The target is a DUF4186 domain-containing protein from Oxalobacter aliiformigenes.

Target sequence: MKPTQKDFWEDSPNIASVPSPHDPVHSETPGTENFTIRHDHLVVLPDREHFFQERLVALSHSAFRNSFRLKQKELQYIQDKGLETVVRHAQDFVRTRLAPAKIPNDGKQTPMRGHPVFIAQHATGTCCRNCLRKWHGITPNTALSRQQQDYVVTMIMVWIQKQLNR

Starting minibinder sequence: MLSRKLEEEIAERAFLVILVMRIRAKISNLSPEEEREITLEVGEKIFRRDYGEEGFESFKRILDRYRQ

All structures and effects on binding described here are computed predictions, not measurements.

## Step 1: I27R

The binder's I27, on helix 1, only grazes target I78 and L164. Under I27R, the predicted affinity moves upward. The binder shifts, the arginine hydrogen-bonds to target Q79, and binder K26 picks up a hydrogen bond to target N165. A long polar side chain probably suits this spot because it reaches a partner that isoleucine cannot use. This variant becomes the parent sequence, the best design so far and the one mutated next.

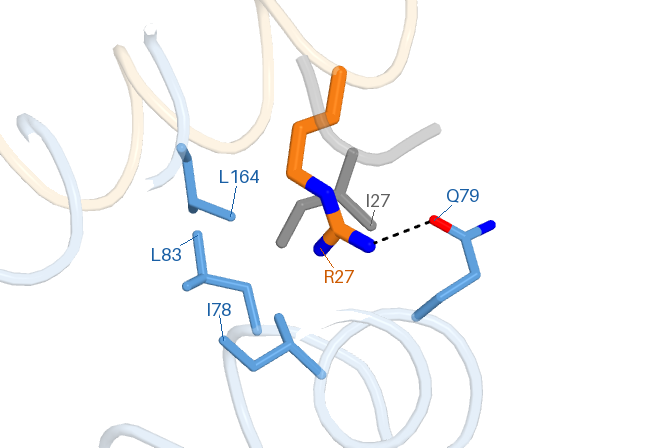
I27R, with the old side chain in gray, the new one in orange, and target I78, Q79, L83 and L164 in blue. Dashes in these pictures mark polar contacts in a single prediction; the discussion ignores those that don't recur across predictions.

## Step 2: R24K

R24, on binder helix 1, forms a salt bridge with target E84. Taken alone, the R24K variant is predicted to bind more tightly than the parent sequence. In an altered pose, lysine keeps the salt bridge and also lies against target L83 and E84. Its slimmer end may let the chain settle closer without giving up the charge pair. R24K is kept.

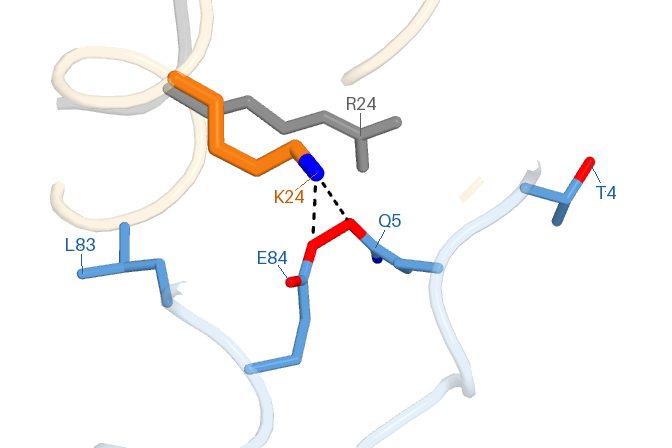
R24K with target T4, Q5, L83 and E84.

## Step 3: L19T and Y66F

The binder's L19, on helix 1, rests against target M157, V158 and Q161, while Y66, on helix 3, touches target L45. For L19T with Y66F, the computed result is a loss of binding relative to the parent sequence.

T19 holds on to target M157 alone, whereas F66 keeps L45 and adds E49. The binder also moves, and its E9 leaves target I15. The likeliest cost is putting a short, polar threonine against a nonpolar patch, although the two mutations are not separated here. Neither is kept.

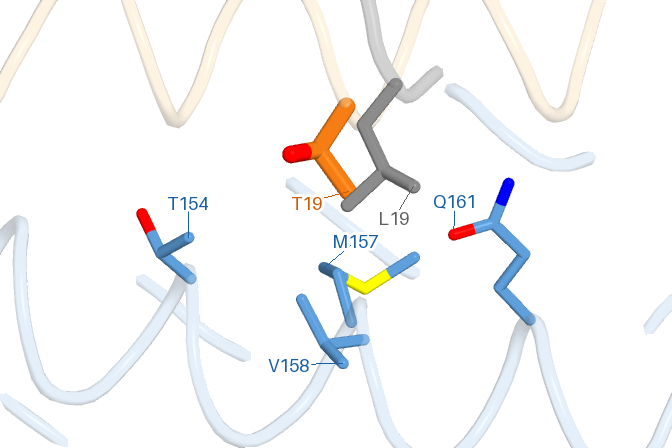
L19T with target T154, M157, V158 and Q161.

## Step 4: I23M and Y51F

I23, on binder helix 1, contacts target L83 and Q161, and Y51, on helix 2, just brushes target I15. Under I23M and Y51F together, the modelled affinity rises.

M23 keeps both contacts and extends to target M157 and I160, while F51 has no lasting partner. As the pose adjusts, binder E12 meets target D150 and Y151, and binder R13 forms a salt bridge with D150. Binder E9 and L19 lose target I15 and Q161, respectively. Flexible methionine plausibly fills this largely hydrophobic patch better than branched isoleucine, but this step alone cannot assign the credit. Both mutations go forward.

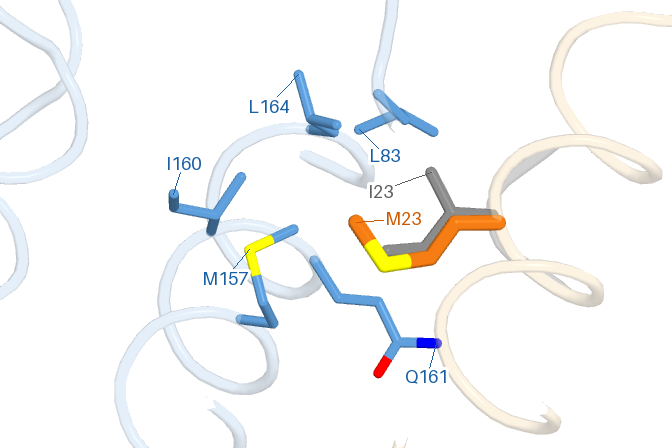
I23M with target L83, M157, I160, Q161 and L164.

## Step 5: R13D

The binder's R13, on helix 1, pairs with target D150 but also lies near the like charge of target R146. The R13D variant is expected to bind far less tightly than the parent sequence. It cannot be placed reliably on the target, so there are no new contacts to read. Aspartate might seem a good match for R146, but it presumably gives up the salt bridge and repels D150 instead. R13 stays.

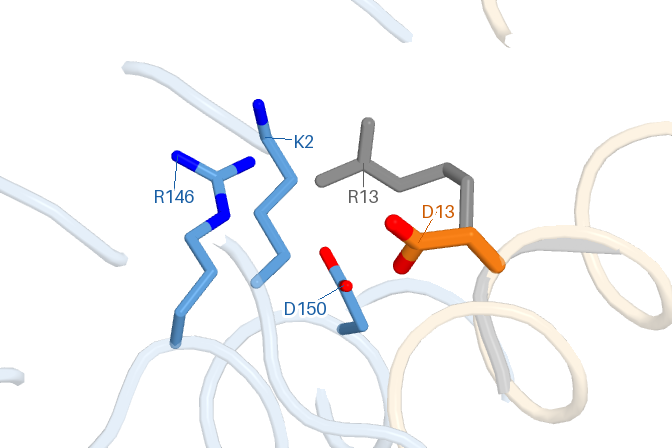
R13D laid onto the parent's pose, with target K2, R146 and D150.

## Step 6: A14T and I18M

Neither A14 nor I18, both on binder helix 1, makes a persistent contact with the target. When binding is computed for A14T with I18M, the result is a gain over the parent sequence. The pose changes, yet neither new side chain engages the target consistently, so the contacts do not explain the gain or say which mutation matters. Both join the parent sequence.

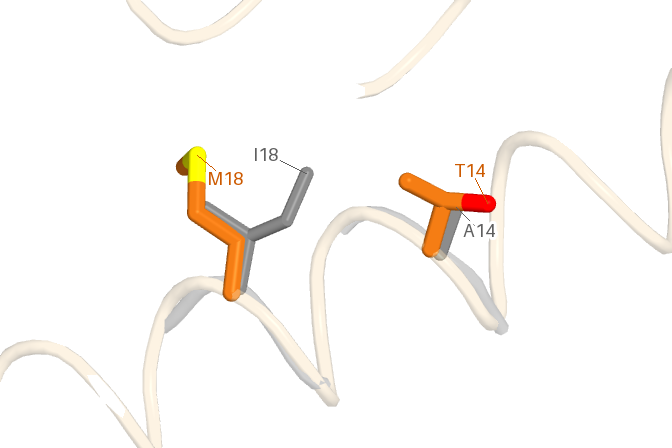
I18M and A14T, with the old binder laid onto the new pose.

## Step 7: M23I

The binder's M23 spans target L83, M157, I160 and Q161, and M23I restores the original helix 1 residue. Under this reversion, the predicted affinity moves downward. Isoleucine reaches only L83 and Q161, and binder R27 loses its contact with L83. Because F51 stays in place, this isolates position 23 and supports the idea that methionine's reach toward target M157 and I160 is useful. M23 is retained.

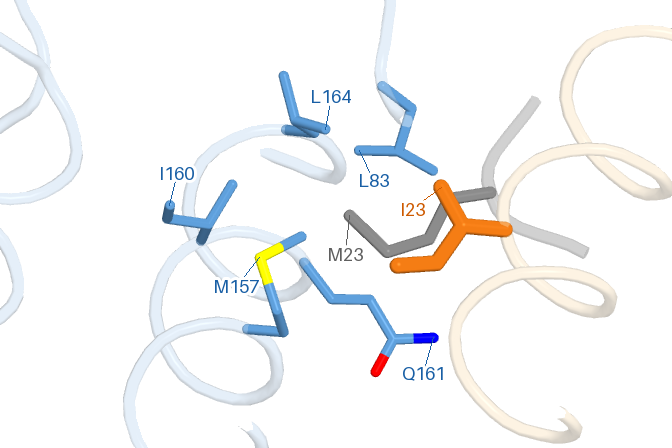
M23I with target L83, M157, I160, Q161 and L164.

## Step 8: E7K and E12D

On binder helix 1, E7 has no regular partner, whereas E12 forms a salt bridge with target R48 and lies along Q147, D150 and Y151. The variant carrying E7K and E12D is predicted to bind less tightly than the parent sequence.

K7 now touches target L42. D12 keeps the salt bridge and hydrogen-bonds to target Q147, but lacks the glutamate's packing. In the shifted pose, binder R22 loses its bridge to target E49, and binder R27 leaves target L83. The shorter acid may pull the helix out of position to reach R48, though K7 could contribute too. Both mutations are dropped.

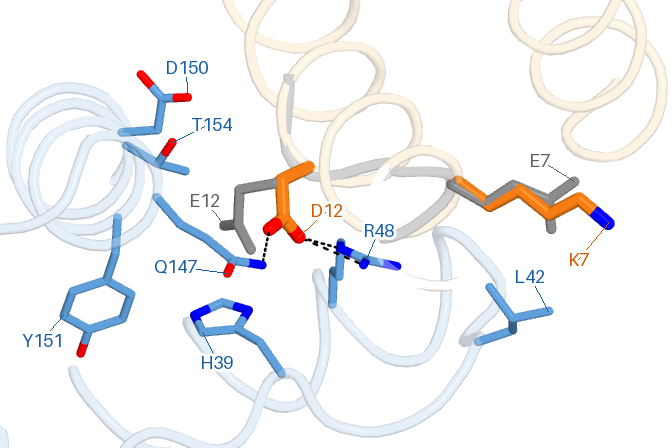
E12D and E7K with target L42, R48, Q147, D150 and Y151.

## Step 9: R22K and R67F

R22, on binder helix 1, forms a salt bridge with target E49, and R67, on helix 3, has no stable target contact. For R22K with R67F, modelled binding shows a loss relative to the parent sequence. K22 still pairs with E49, F67 finds no partner, and binder E8 even gains a hydrogen bond to target H39. These contacts leave the loss unexplained, and either mutation could be responsible. Neither is carried forward.

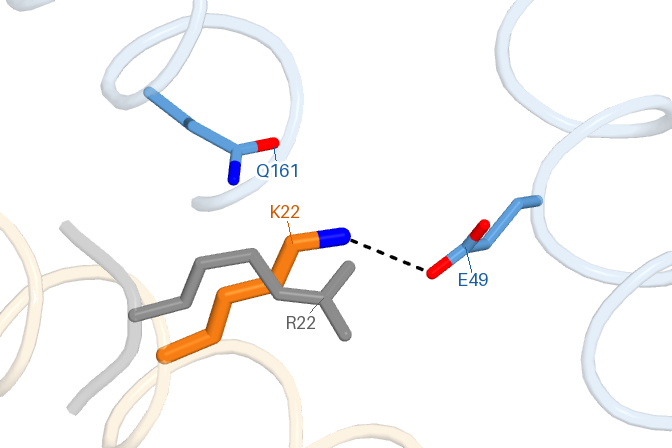
R22K with target E49 and Q161.

## Step 10: K5L and E9R

Early in binder helix 1, K5 makes no sustained contact, and E9 lies against target R146. Under K5L and E9R, the predicted affinity falls steeply.

L5 remains unengaged, while R9 still meets R146, now positive against positive. The binder moves: its Y66 gains target P46, but its E12, M23 and R27 lose target Q147, M157 and L83, respectively. Repulsion that unsettles the whole helix is a reasonable reading, although K5L cannot be cleared. The parent sequence stands.

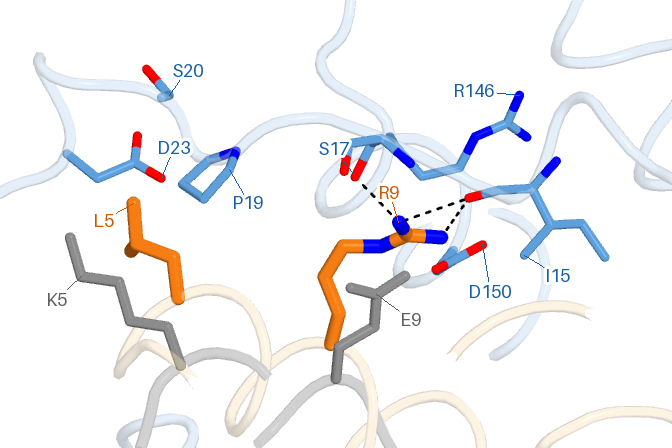
E9R and K5L with target I15, D23, R146 and D150.

## Step 11: E35Y

E35 sits on binder helix 2 without a consistent target contact. Taken alone, the E35Y variant is expected to bind much more weakly than the parent sequence. The pose shifts, but tyrosine finds no partner either, so the contacts offer no explanation. An effect on the binder's own fold or charge is possible. E35 stays.

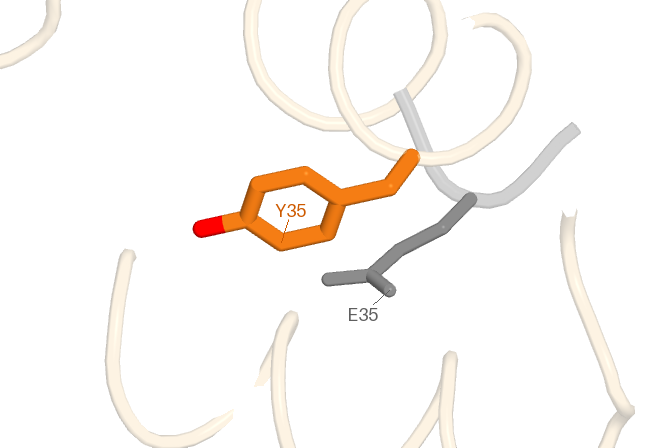
E35Y, with no target residue near enough to be drawn.

## Step 12: P32N

P32, also on binder helix 2, has no lasting contact with the target. For P32N, the computed result is roughly parity in binding with the parent sequence. Asparagine stays unengaged as well. Elsewhere, binder E7, E12 and R61 pick up target V43, L45 and L42, respectively, while binder V42 loses target F8. These changes seem to bring no net benefit, and the mutation is not adopted.

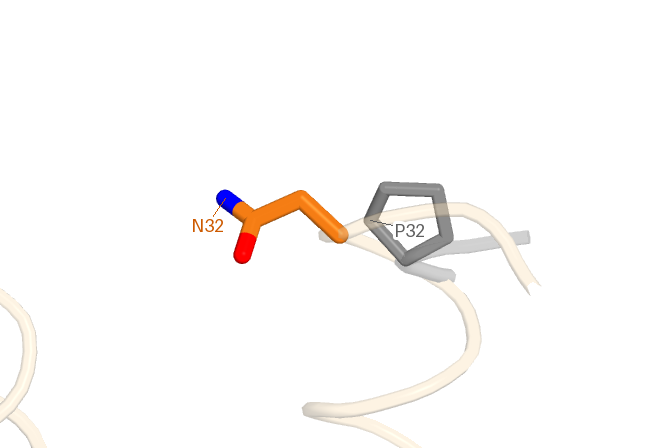
P32N, with no target residue close enough to appear.

## Step 13: L16R

L16, in the middle of binder helix 1, nestles against target W9, V153 and T154. Under L16R, the modelled affinity drops sharply, and no dependable pose emerges. The likely trouble is forcing a long, charged side chain into a mostly nonpolar site, where it would shed water with little compensation. L16 is retained.

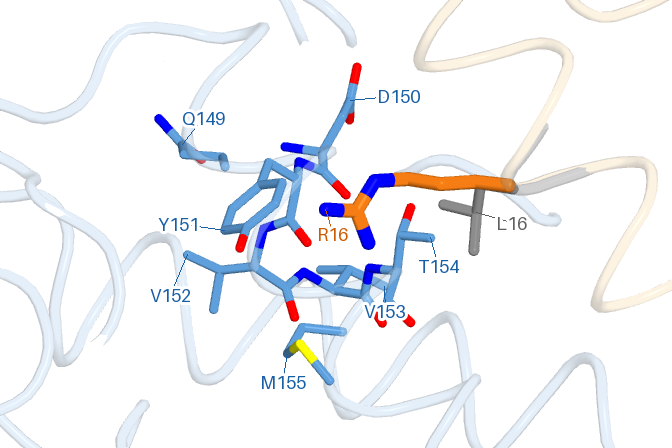
L16R laid onto the parent's pose, with target D150, V153 and T154.

## Step 14: F15I

The binder's F15, on helix 1, lies against target R48, E49, F52 and T154. On its own, F15I is predicted to bind far less tightly than the parent sequence. Isoleucine touches only target L45 and R48, and the binder shifts so that its R13 packs against target D150 and its V42 against target W9. Hydrophobicity alone appears insufficient: the broad aromatic ring probably supplies the reach to target F52 and T154. F15 stays.

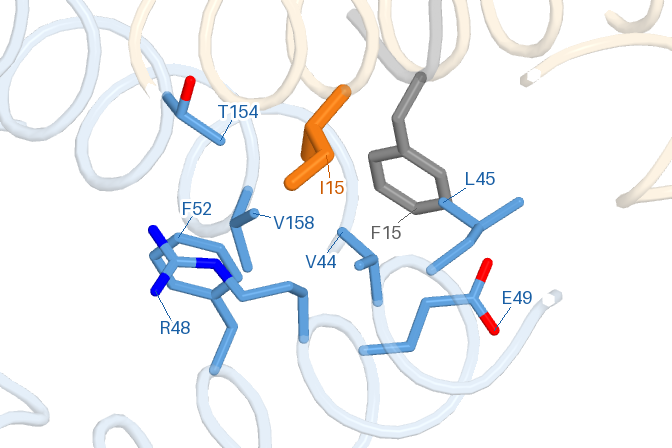
F15I with target L45, R48, E49, F52 and T154.

## Step 15: A11D and M23K

On binder helix 1, A11 lightly touches target L45, and M23 occupies the patch formed by target L83, M157, I160 and Q161. For A11D with M23K, predicted binding shows a large loss relative to the parent sequence. The variant has no trustworthy placement on the target. Lysine has methionine's reach but would bring a charge into that hydrophobic patch, and aspartate beside L45 may also be costly. Their effects cannot be separated, and both are discarded.

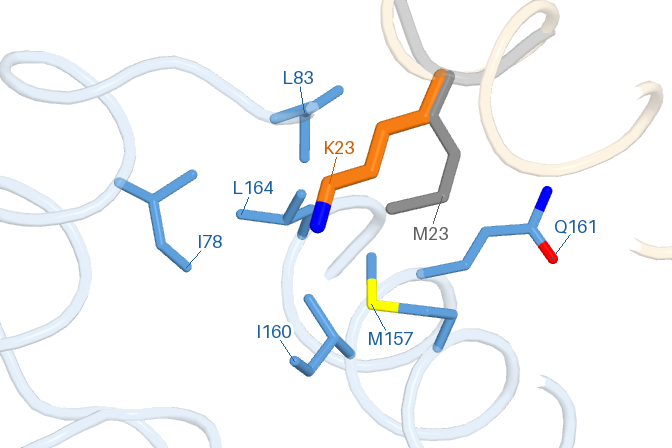
M23K laid onto the parent's pose, with target L83, M157, I160 and Q161.

## Step 16: R4E and K26Q

Toward opposite ends of binder helix 1, R4 skims target H41 and K26 hydrogen-bonds to target N165. Under R4E and K26Q, the computed affinity hardly moves. In a shifted pose, E4 hydrogen-bonds to target T36, Q26 only grazes target Q161 and N165, and binder V42 loses target F8. The bond gained may offset the bond lost, or neither may matter much. The parent sequence is unchanged.

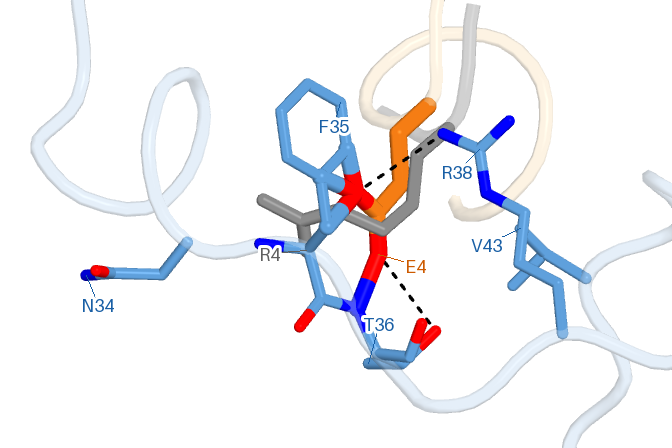
R4E, with the old binder laid onto the new pose, beside target N34, T36 and R38.

## The final design

The best design is the one made in step 6. It carries A14T, I18M, I23M, R24K, I27R and Y51F, and is predicted to bind far better than the start, with a confidently modelled interface.

Final sequence: MLSRKLEEEIAERTFLVMLVMRMKAKRSNLSPEEEREITLEVGEKIFRRDFGEEGFESFKRILDRYRQ

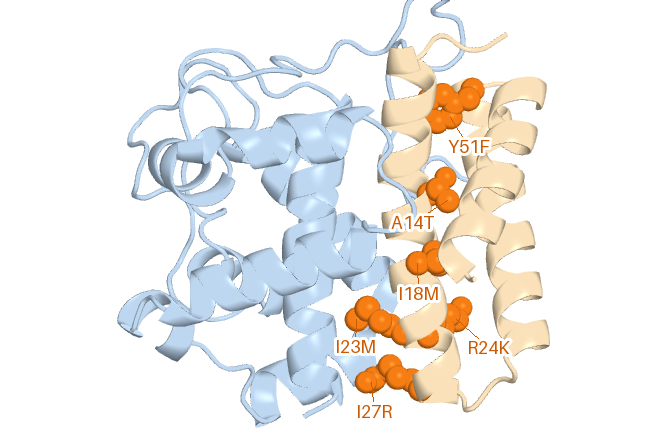
The whole final complex, with the target in pale blue, the binder in pale orange and the side chains that differ from the start as orange spheres.

## What this target wants from a binder

The predictions favor an interface carried by binder helix 1, with a hydrophobic center. They prefer an aromatic ring at position 15 against target F52 and T154, leucine at 16 against target W9 and V153, and methionine at 23 reaching target M157 and I160. Leucine at 19 probably belongs in this group, though it is changed only in a pair. In the final model, binder V17, V20, M21, V42 and I46 add nonpolar cover for target F8 and W9.

Around that center, the predictions favor long side chains with complementary charge or hydrogen bonding. Binder R13 pairs with target D150, lysine is preferred to arginine at 24 opposite target E84, and arginine at 27 reaches target Q79. Paired mutations give weaker support for keeping binder E9 by target R146, E12 by target R48, and R22 by target E49.

The changes to avoid, by these predictions, are putting charge into the hydrophobic center, shortening its side chains, and reversing the charge at binder position 13 or, probably, 9. Positions away from the target also deserve care: T14 and M18 together improve predicted binding and Y35 greatly weakens it, all without a lasting target contact.